User: A tyrosine sits on a helix of my target, a DUF4468 domain-containing protein from Eudoraea, with acidic residues farther along. How does this nanobody meet that surface?

Target: MLKTIIFFYLALMVFTGSAQRQENQKLVLSIYEYVEMLENKSDWDSIVEFQLLNYTSRGAHLSSFFEKDEIQKLSLKASGENTTLEKYFYLKDGKLIYFSEKSYDLPYNEGDEDKVPTRILDYETKCYFDEQRLFQQLEQDELNSNSTEIYLKEMGNSILEDLEHLKAAIIEKY

Starting nanobody: DVQLQASGGGSVQAGGSLRLSCVASQNLSSKWRLGWYRQVPGSQRERVALIIRGGANYAGSVEGRFTISRDNAKNSIYLQMNNLKPEDSAVYYCRAQNYDSYWGQGTQVTVSS

This is the structural model for those sequences.
């Protein structure tokens, strides 16, 4: 009886781990399909765009994409002197499902103001959410397998706080 | 804007230690994402360590050898680097982030075999 209980307990632990992996894979696929649909969409009910003049030294451009009075997609493009930062937020039913961030270096082009700098992608992260919880992060398209549960919770909360800050800025303007 | 000043780089022999420091021009609350990144010329920046409130995360290549920490009273971020390897040679950049991102100017670390 004791060995049977221990065996069942161990088997349950293994089964639960496998179920969690399958659930995460299903969530990632569902998120990918929804984000791809939003990326292919061109008939938005409205697009709200404005500059955040005090966000950085060179400003930031905020774009919000609406369907039926709800934000579906939000993009932020911030420029610094030597870098640019792009943030993308994708929402379903008013909840964040996917976030990505890209950081680019701008090569210095001394004395040639007419030459457009070639951007070099320097860093990229992709974050997948379920019910306001970050459950998977890719960095440079590789799974961040060294992440702890505490790390993912704090990273996810920080991204959600950023989103709420930007949503408040949109509401105040419009 | 936040200005970040990185320091503590240098040349060491393999197996040695270095401590990098990064001082912010203003107080960074516990909610800021604070990190260290490194870059070898011609490559993308690699995140080495990140600290968010009570959570720290490390690149697999430095796990167990590097420790990120912060001192809010000194507006400072640290990276303790132990058991250094030649592969750790790079320019190290500190980063502080909320809804925007600020980078330090970098500090060179060179590890000779």
């Amino acid at each position: 009886m004791l060995k049977t209980i221990i065996f069942f307990y161990l088997a349950l632990m293994v089964f639960t781990g496998s179920a969690q992996r399958q659930e995460n894979q299903k969530l990632v696929l569902s998120i990918y399909e929804y984000v791809e649909m939003l990326e292919n969409k061109s008939d938005w009910d409205s697009i709200v765009e404005f500059q955040l003049l005090n966000y950085t030294s060179r400003g930031a451009h905020l774009s919000s994409f609406f369907e039926k009075d709800e934000i579906q997609k939000l993009s932020l493009k911030a420029s610094g002197e030597n870098t640019t930062l792009e943030k993308y937020f994708y929402l379903k039913d008013g909840k964040l499902i996917y976030f990505s961030e890209k950081s680019y270096d701008l090569p210095y082009n001394e004395g040639d103001e007419d030459k457009v700098p070639t951007r070099i992608l320097d860093y990229e992260t992709k974050c997948y959410f379920d019910e306001q919880r970050l459950f998977q992060q890719l960095e440079q398209d590789e799974l961040n397998s060294n992440s702890t549960e505490i790390y993912l919770k704090e990273m996810g909360n920080s991204i959600l706080e950023d989103l709420e800050h930007l949503k408040a800025a949109i509401i105040e303007k419009y | 804007d936040v200005q970040l000043q990185a320091s503590g780089g240098g040349s060491v022999q393999a197996g040695g230690s270095l401590r990098l420091s990064c001082v912010a021009s203003q107080n960074l609350s516990s909610k800021w994402r604070l990190g260290w990144y490194r870059q070898v010329p011609g490559s993308q920046r690699e995140r080495v360590a990140l600290i968010i409130r009570g959570g720290a995360n490390y690149a697999g290549s430095v796990e167990g050898r590097f420790t990120i920490s912060r001192d809010n009273a000194k507006n400072s971020i640290y990276l303790q680097m132990n058991n250094l390897k030649p592969e750790d040679s790079a320019v190290y950049y500190c980063r502080a982030q909320n809804y925007d991102s600020y980078w330090g100017q970098g500090t060179q670390v060179t590890v000779s075999s």

Expert: That tyrosine, target Y151, lies against binder L50 and N57 in CDR2, while CDR3 reaches target Y55, K87 and H165. Every structure and binding verdict here comes from prediction, not measurement. Numbering runs sequentially along each chain, without an antibody scheme.

User: Binder G55 only grazes target I150, Y151 and E154. If G55A were the only difference, would binding remain the same?

Expert: No, it is predicted to increase greatly, making this the running best. A55 rests against all three residues, so its methyl group probably fills a small gap beside the helix.

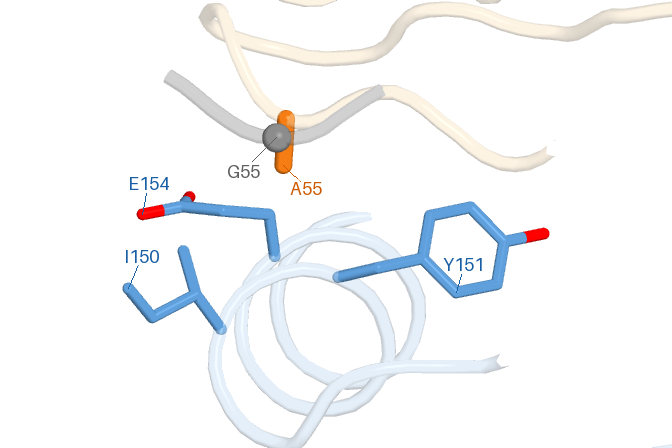
G55A beside target I150, Y151 and E154, with the old residue gray, the new one orange and the target blue. Dashes in these pictures mark polar contacts in a single prediction; the description keeps to bonds found in a majority of the models.

User: Binder R33 touches target M155 and pairs with E101 near K87, while N57 hydrogen-bonds to target N144 and S147. With R33W/N57S, would binding suffer?

Expert: Yes, predicted binding suffers badly. W33 lies against target M155, S158 and I159, but the salt bridge goes, and S57 loses both hydrogen bonds. Either polar loss could be responsible.

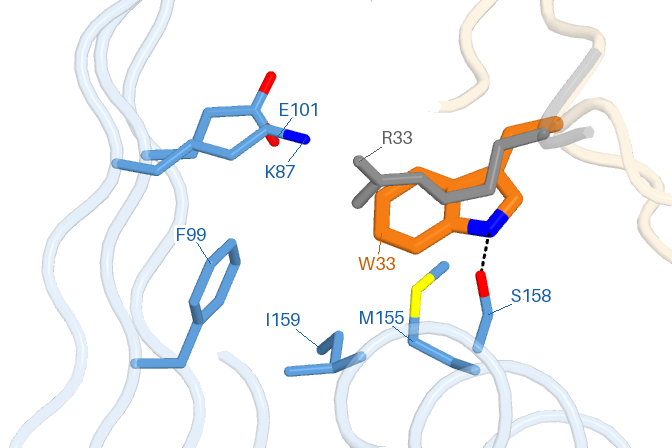
R33W among target K87, E101, M155, S158 and I159.

User: Binder K31 skims target S158 and H165, and D100 contacts target T56 and S57. Would K31R/D100N bind any differently from the running best?

Expert: No, essentially no differently in the prediction, so it is not kept. R31 gains bonds to target D162 and H165, while N100 loses a hydrogen bond to S57 and touches A78. Gains and losses may cancel.

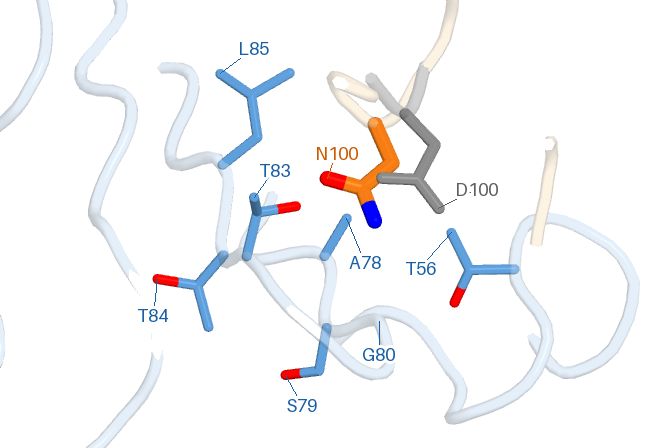
D100N near target T56 and A78.

User: Binder L50 rests on target Y151 and M155. Is binding preserved in the L50N variant?

Expert: No, it is predicted to fall. N50 hydrogen-bonds to Y151 but leaves M155, and binder R47 loses its bonds to target E139 and Y151. A new hydrogen bond apparently cannot replace leucine's nonpolar fit.

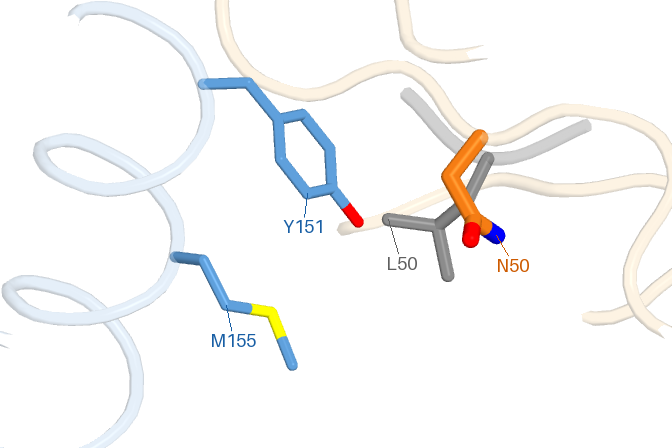
L50N against target Y151 and M155.

User: Binder A56 brushes target Y151, while Y99 nestles among target Y55, L76, D162 and L166 and hydrogen-bonds to H165. With only A56V/Y99F changed, would binding stay the same?

Expert: No, it is expected to drop sharply. No reliable binding arrangement emerges, so contacts cannot explain the result. Either the missing hydroxyl or the bulkier valine might matter.

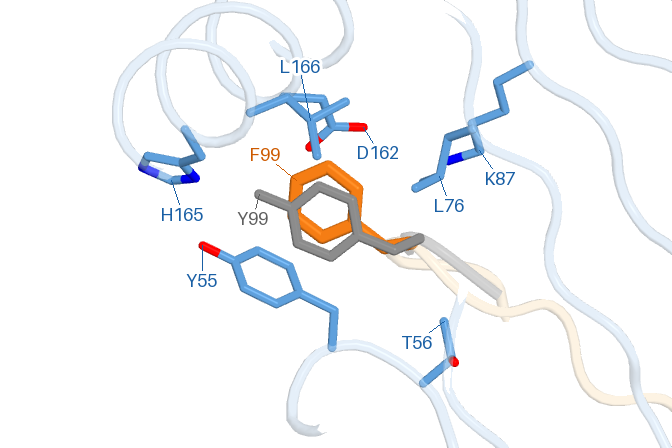
Y99F laid onto the earlier design's pose, near target Y55, L76, D162, H165 and L166.

User: Binder L28 has no lasting target contact, and the N98 backbone hydrogen-bonds to target K87. Would L28I/N98R hurt binding?

Expert: No, predicted binding actually improves, and both mutations join the running best. I28 still has no stable partner, and R98 only grazes target K87 and E161. Positive charge may suit the acidic helix, but the contacts offer no clear explanation.

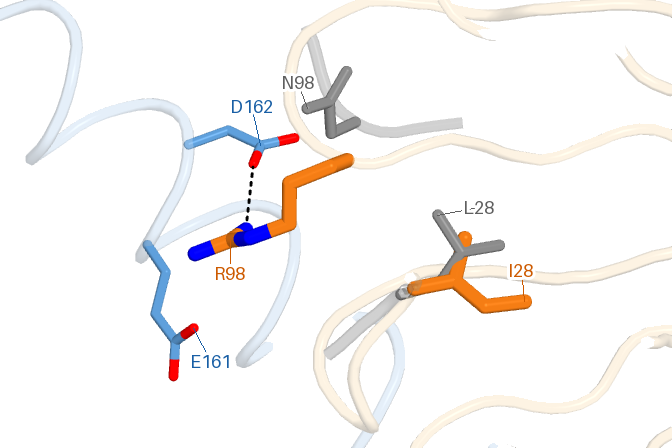
L28I/N98R with target E161 and D162.

User: Binder Y99 leans on target Y55, D162 and H165, while Y102 has no regular partner. Would Y99R/Y102R change binding?

Expert: Yes, it is modelled as much weaker. R99 keeps the backbone hydrogen bonds but no longer rests on D162, and R102 hardly reaches target G80 and E81. Losing the ring at 99 is a plausible cause, though this trial does not isolate it.

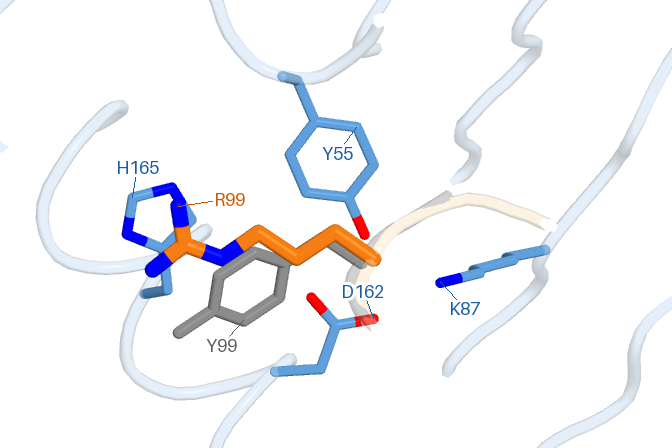
Y99R among target Y55, K87, D162 and H165.

User: Binder L50 touches target Y151 and M155, and Y99 has those same neighbors. Does binding survive L50Y/Y99F?

Expert: It is greatly reduced in the prediction, and the nanobody sits differently. Y50 hydrogen-bonds to target E139, and F99 retains only Y55. Crowding at 50, the lost hydroxyl at 99, or both could drive the rearrangement.

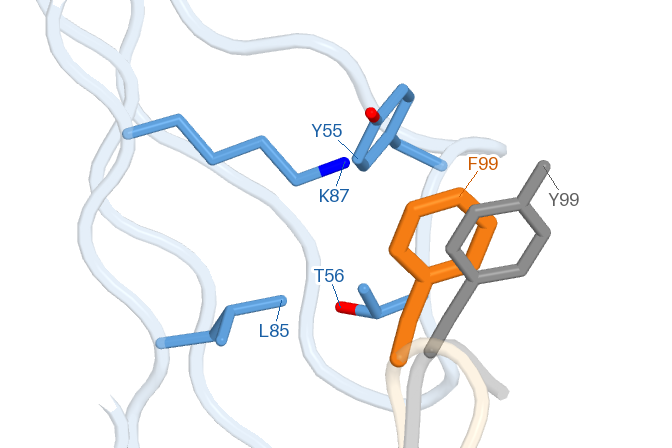
Y99F with the old binder laid onto the new pose, near target Y55, T56, L85 and K87.

User: Binder R33 touches target M155 close to K87, and A59 skims target N144 and N146. If R33K/A59L were the only difference, would binding remain the same?

Expert: Yes, computed binding is about the same, and the running best stands. K33 still touches M155, and L59 remains peripheral. Lysine seems an adequate substitute, being similarly long and positive.

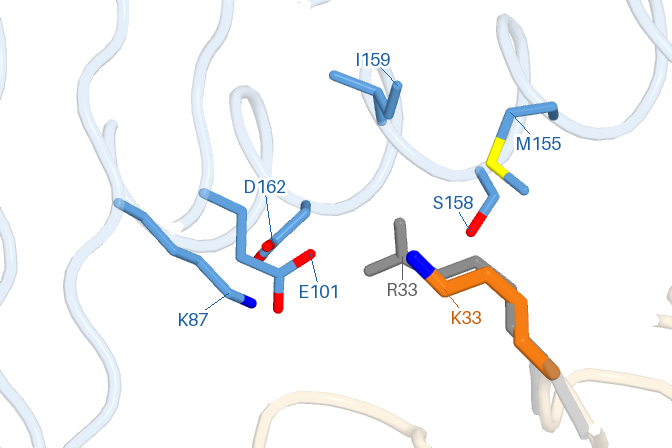
R33K near target K87, E101, M155 and D162.

User: Binder W32 makes no consistent contact, while N57 hydrogen-bonds to target S147 and touches Y151. Would binding suffer with W32A/N57D?

Expert: No, it is predicted to improve, and both are carried forward. D57 hydrogen-bonds to target N144 and S147, and binder R33 regains its salt bridge to target E101. Aspartate may anchor that target loop better, although A32, still without a partner, could help indirectly.

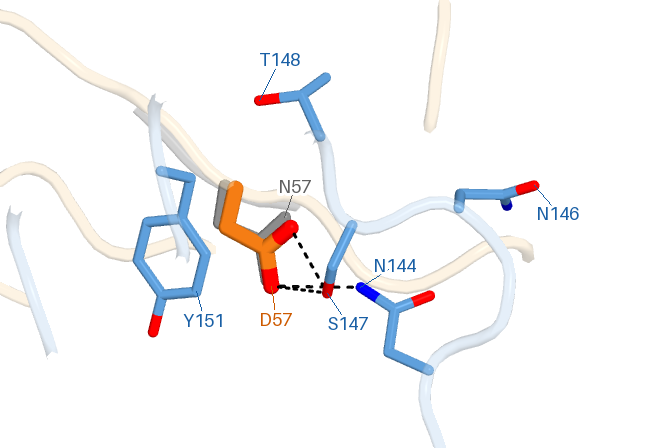
N57D beside target N144, S147 and Y151.

User: Binder A55 sits against target I150, Y151 and E154, and D57 holds that loop. Would the reversal A55G/D57N bind any differently?

Expert: Yes, far more weakly, by prediction. G55 scarcely reaches the helix, N57 loses S147, and binder Y58 loses its backbone bond to target N144. This fits the benefit of G55A alone, though the share due to D57N is unknown.

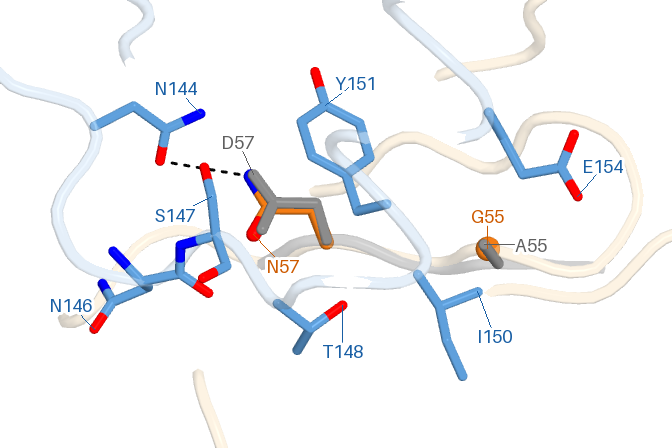
A55G/D57N with target N144, S147, I150, Y151 and E154.

User: Binder K31 brushes target E161, and L34 has no stable target contact. Is binding preserved with K31E/L34I?

Expert: Yes, predicted binding is essentially preserved, and the running best is unchanged. E31 puts a negative charge near E161, while binder R45 gains a salt bridge to target D122. Any repulsion seems mild or offset.

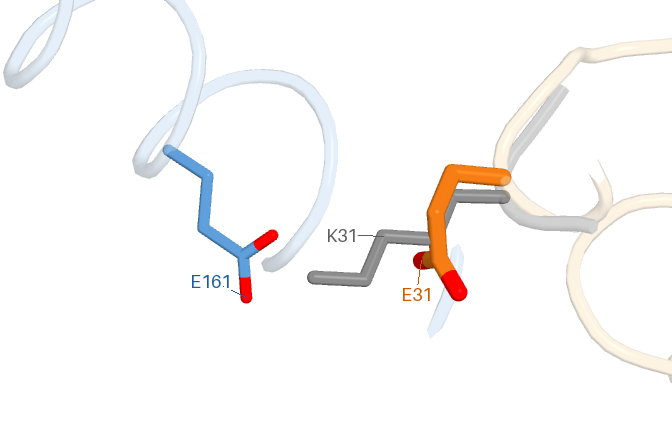
K31E near target E161.

User: Binder S101 touches target L85, and K31 still brushes E161. With K31E/S101Q as the only difference, would binding stay level?

Expert: No, it is predicted to increase, giving a new running best. Q101 keeps L85 and hydrogen-bonds to target S103 and the T84 backbone, while binder R98 pairs with target D162. Glutamine's longer reach is the likelier cause, since K31E/L34I changes little, but S101Q is not tested alone.

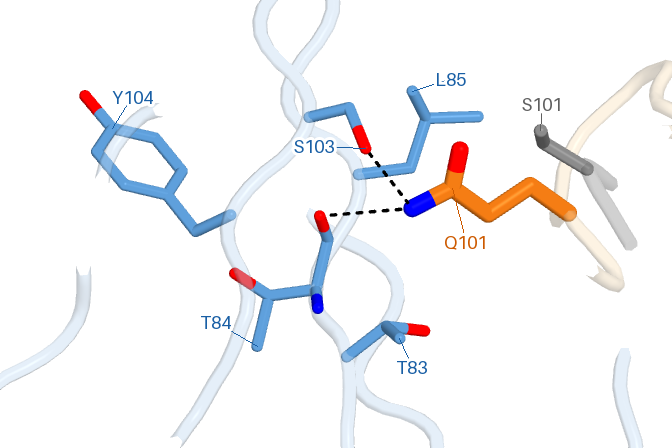
S101Q beside target T84, L85 and S103.

User: Binder R53 lies along target E154 and S158 and pairs with E161, while R95 grazes target L85, E101, S103 and Y123. Would R53G/R95S harm binding?

Expert: Yes, modelled binding suffers severely. Neither replacement holds a target contact, and binder R45 and R47 lose contacts with target Y123. Removing two positive side chains from an acidic interface probably costs both attraction and packing, though their shares cannot be separated.

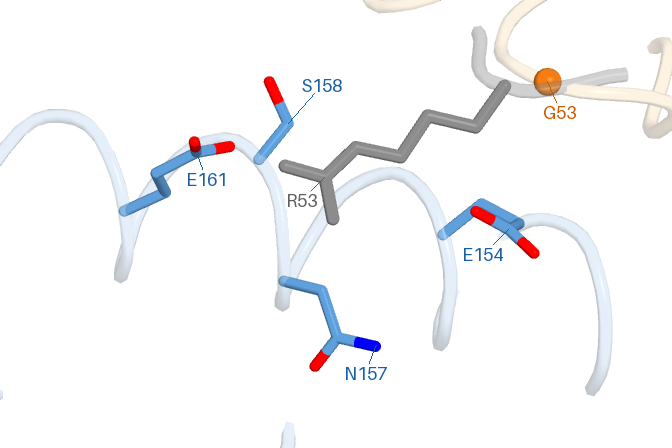
R53G alongside target E154, N157, S158 and E161.

User: Binder L50 rests on target Y151, which A56 only skims. Would L50M/A56L bind differently from the running best?

Expert: Yes, it is predicted to bind much more weakly. The nanobody shifts, M50 finds no lasting partner, and L56 still hardly reaches Y151. Leucine's branched shape may matter at 50, or bulk at 56 may disturb CDR2.

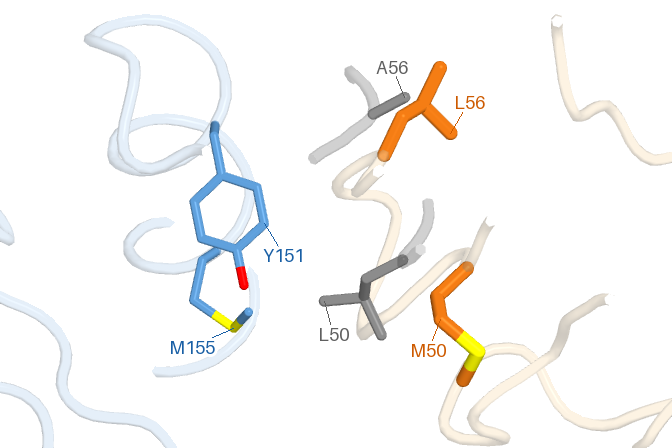
L50M/A56L near target Y151 and M155.

User: Which design is best overall?

Expert: It carries L28I/K31E/W32A/G55A/N57D/N98R/S101Q. It is predicted to bind far better than the start, with a confidently modelled interface.

Its sequence: DVQLQASGGGSVQAGGSLRLSCVASQNISSEARLGWYRQVPGSQRERVALIIRGAADYAGSVEGRFTISRDNAKNSIYLQMNNLKPEDSAVYYCRAQRYDQYWGQGTQVTVSS

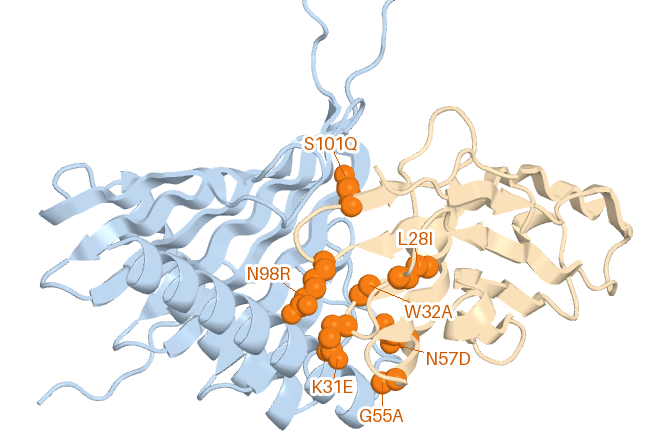
The whole final complex, with the target pale blue, the binder pale orange and side chains that differ from the start as orange spheres.

User: What does this target want from a binder?

Expert: The predictions favor a close nonpolar fit around target Y151. Alanine at binder 55 and leucine at 50 have the clearest support, each from a single mutation, and binder I52 lies alongside them.

Evidence elsewhere comes from paired mutations. It favors binder D57 for hydrogen bonds to target N144 and S147, binder R53 and R98 opposite target E161 and D162, and a long positive side chain at binder 33. In CDR3, it favors tyrosine at 99 between target Y55 and H165, and glutamine at 101 to reach the target's strands.

The predictions argue against glycine at binder 55 or replacing L50. With less certainty about individual causes, they also discourage enlarging binder A56, putting tryptophan at 33, replacing Y99, or removing R53 and R95 together.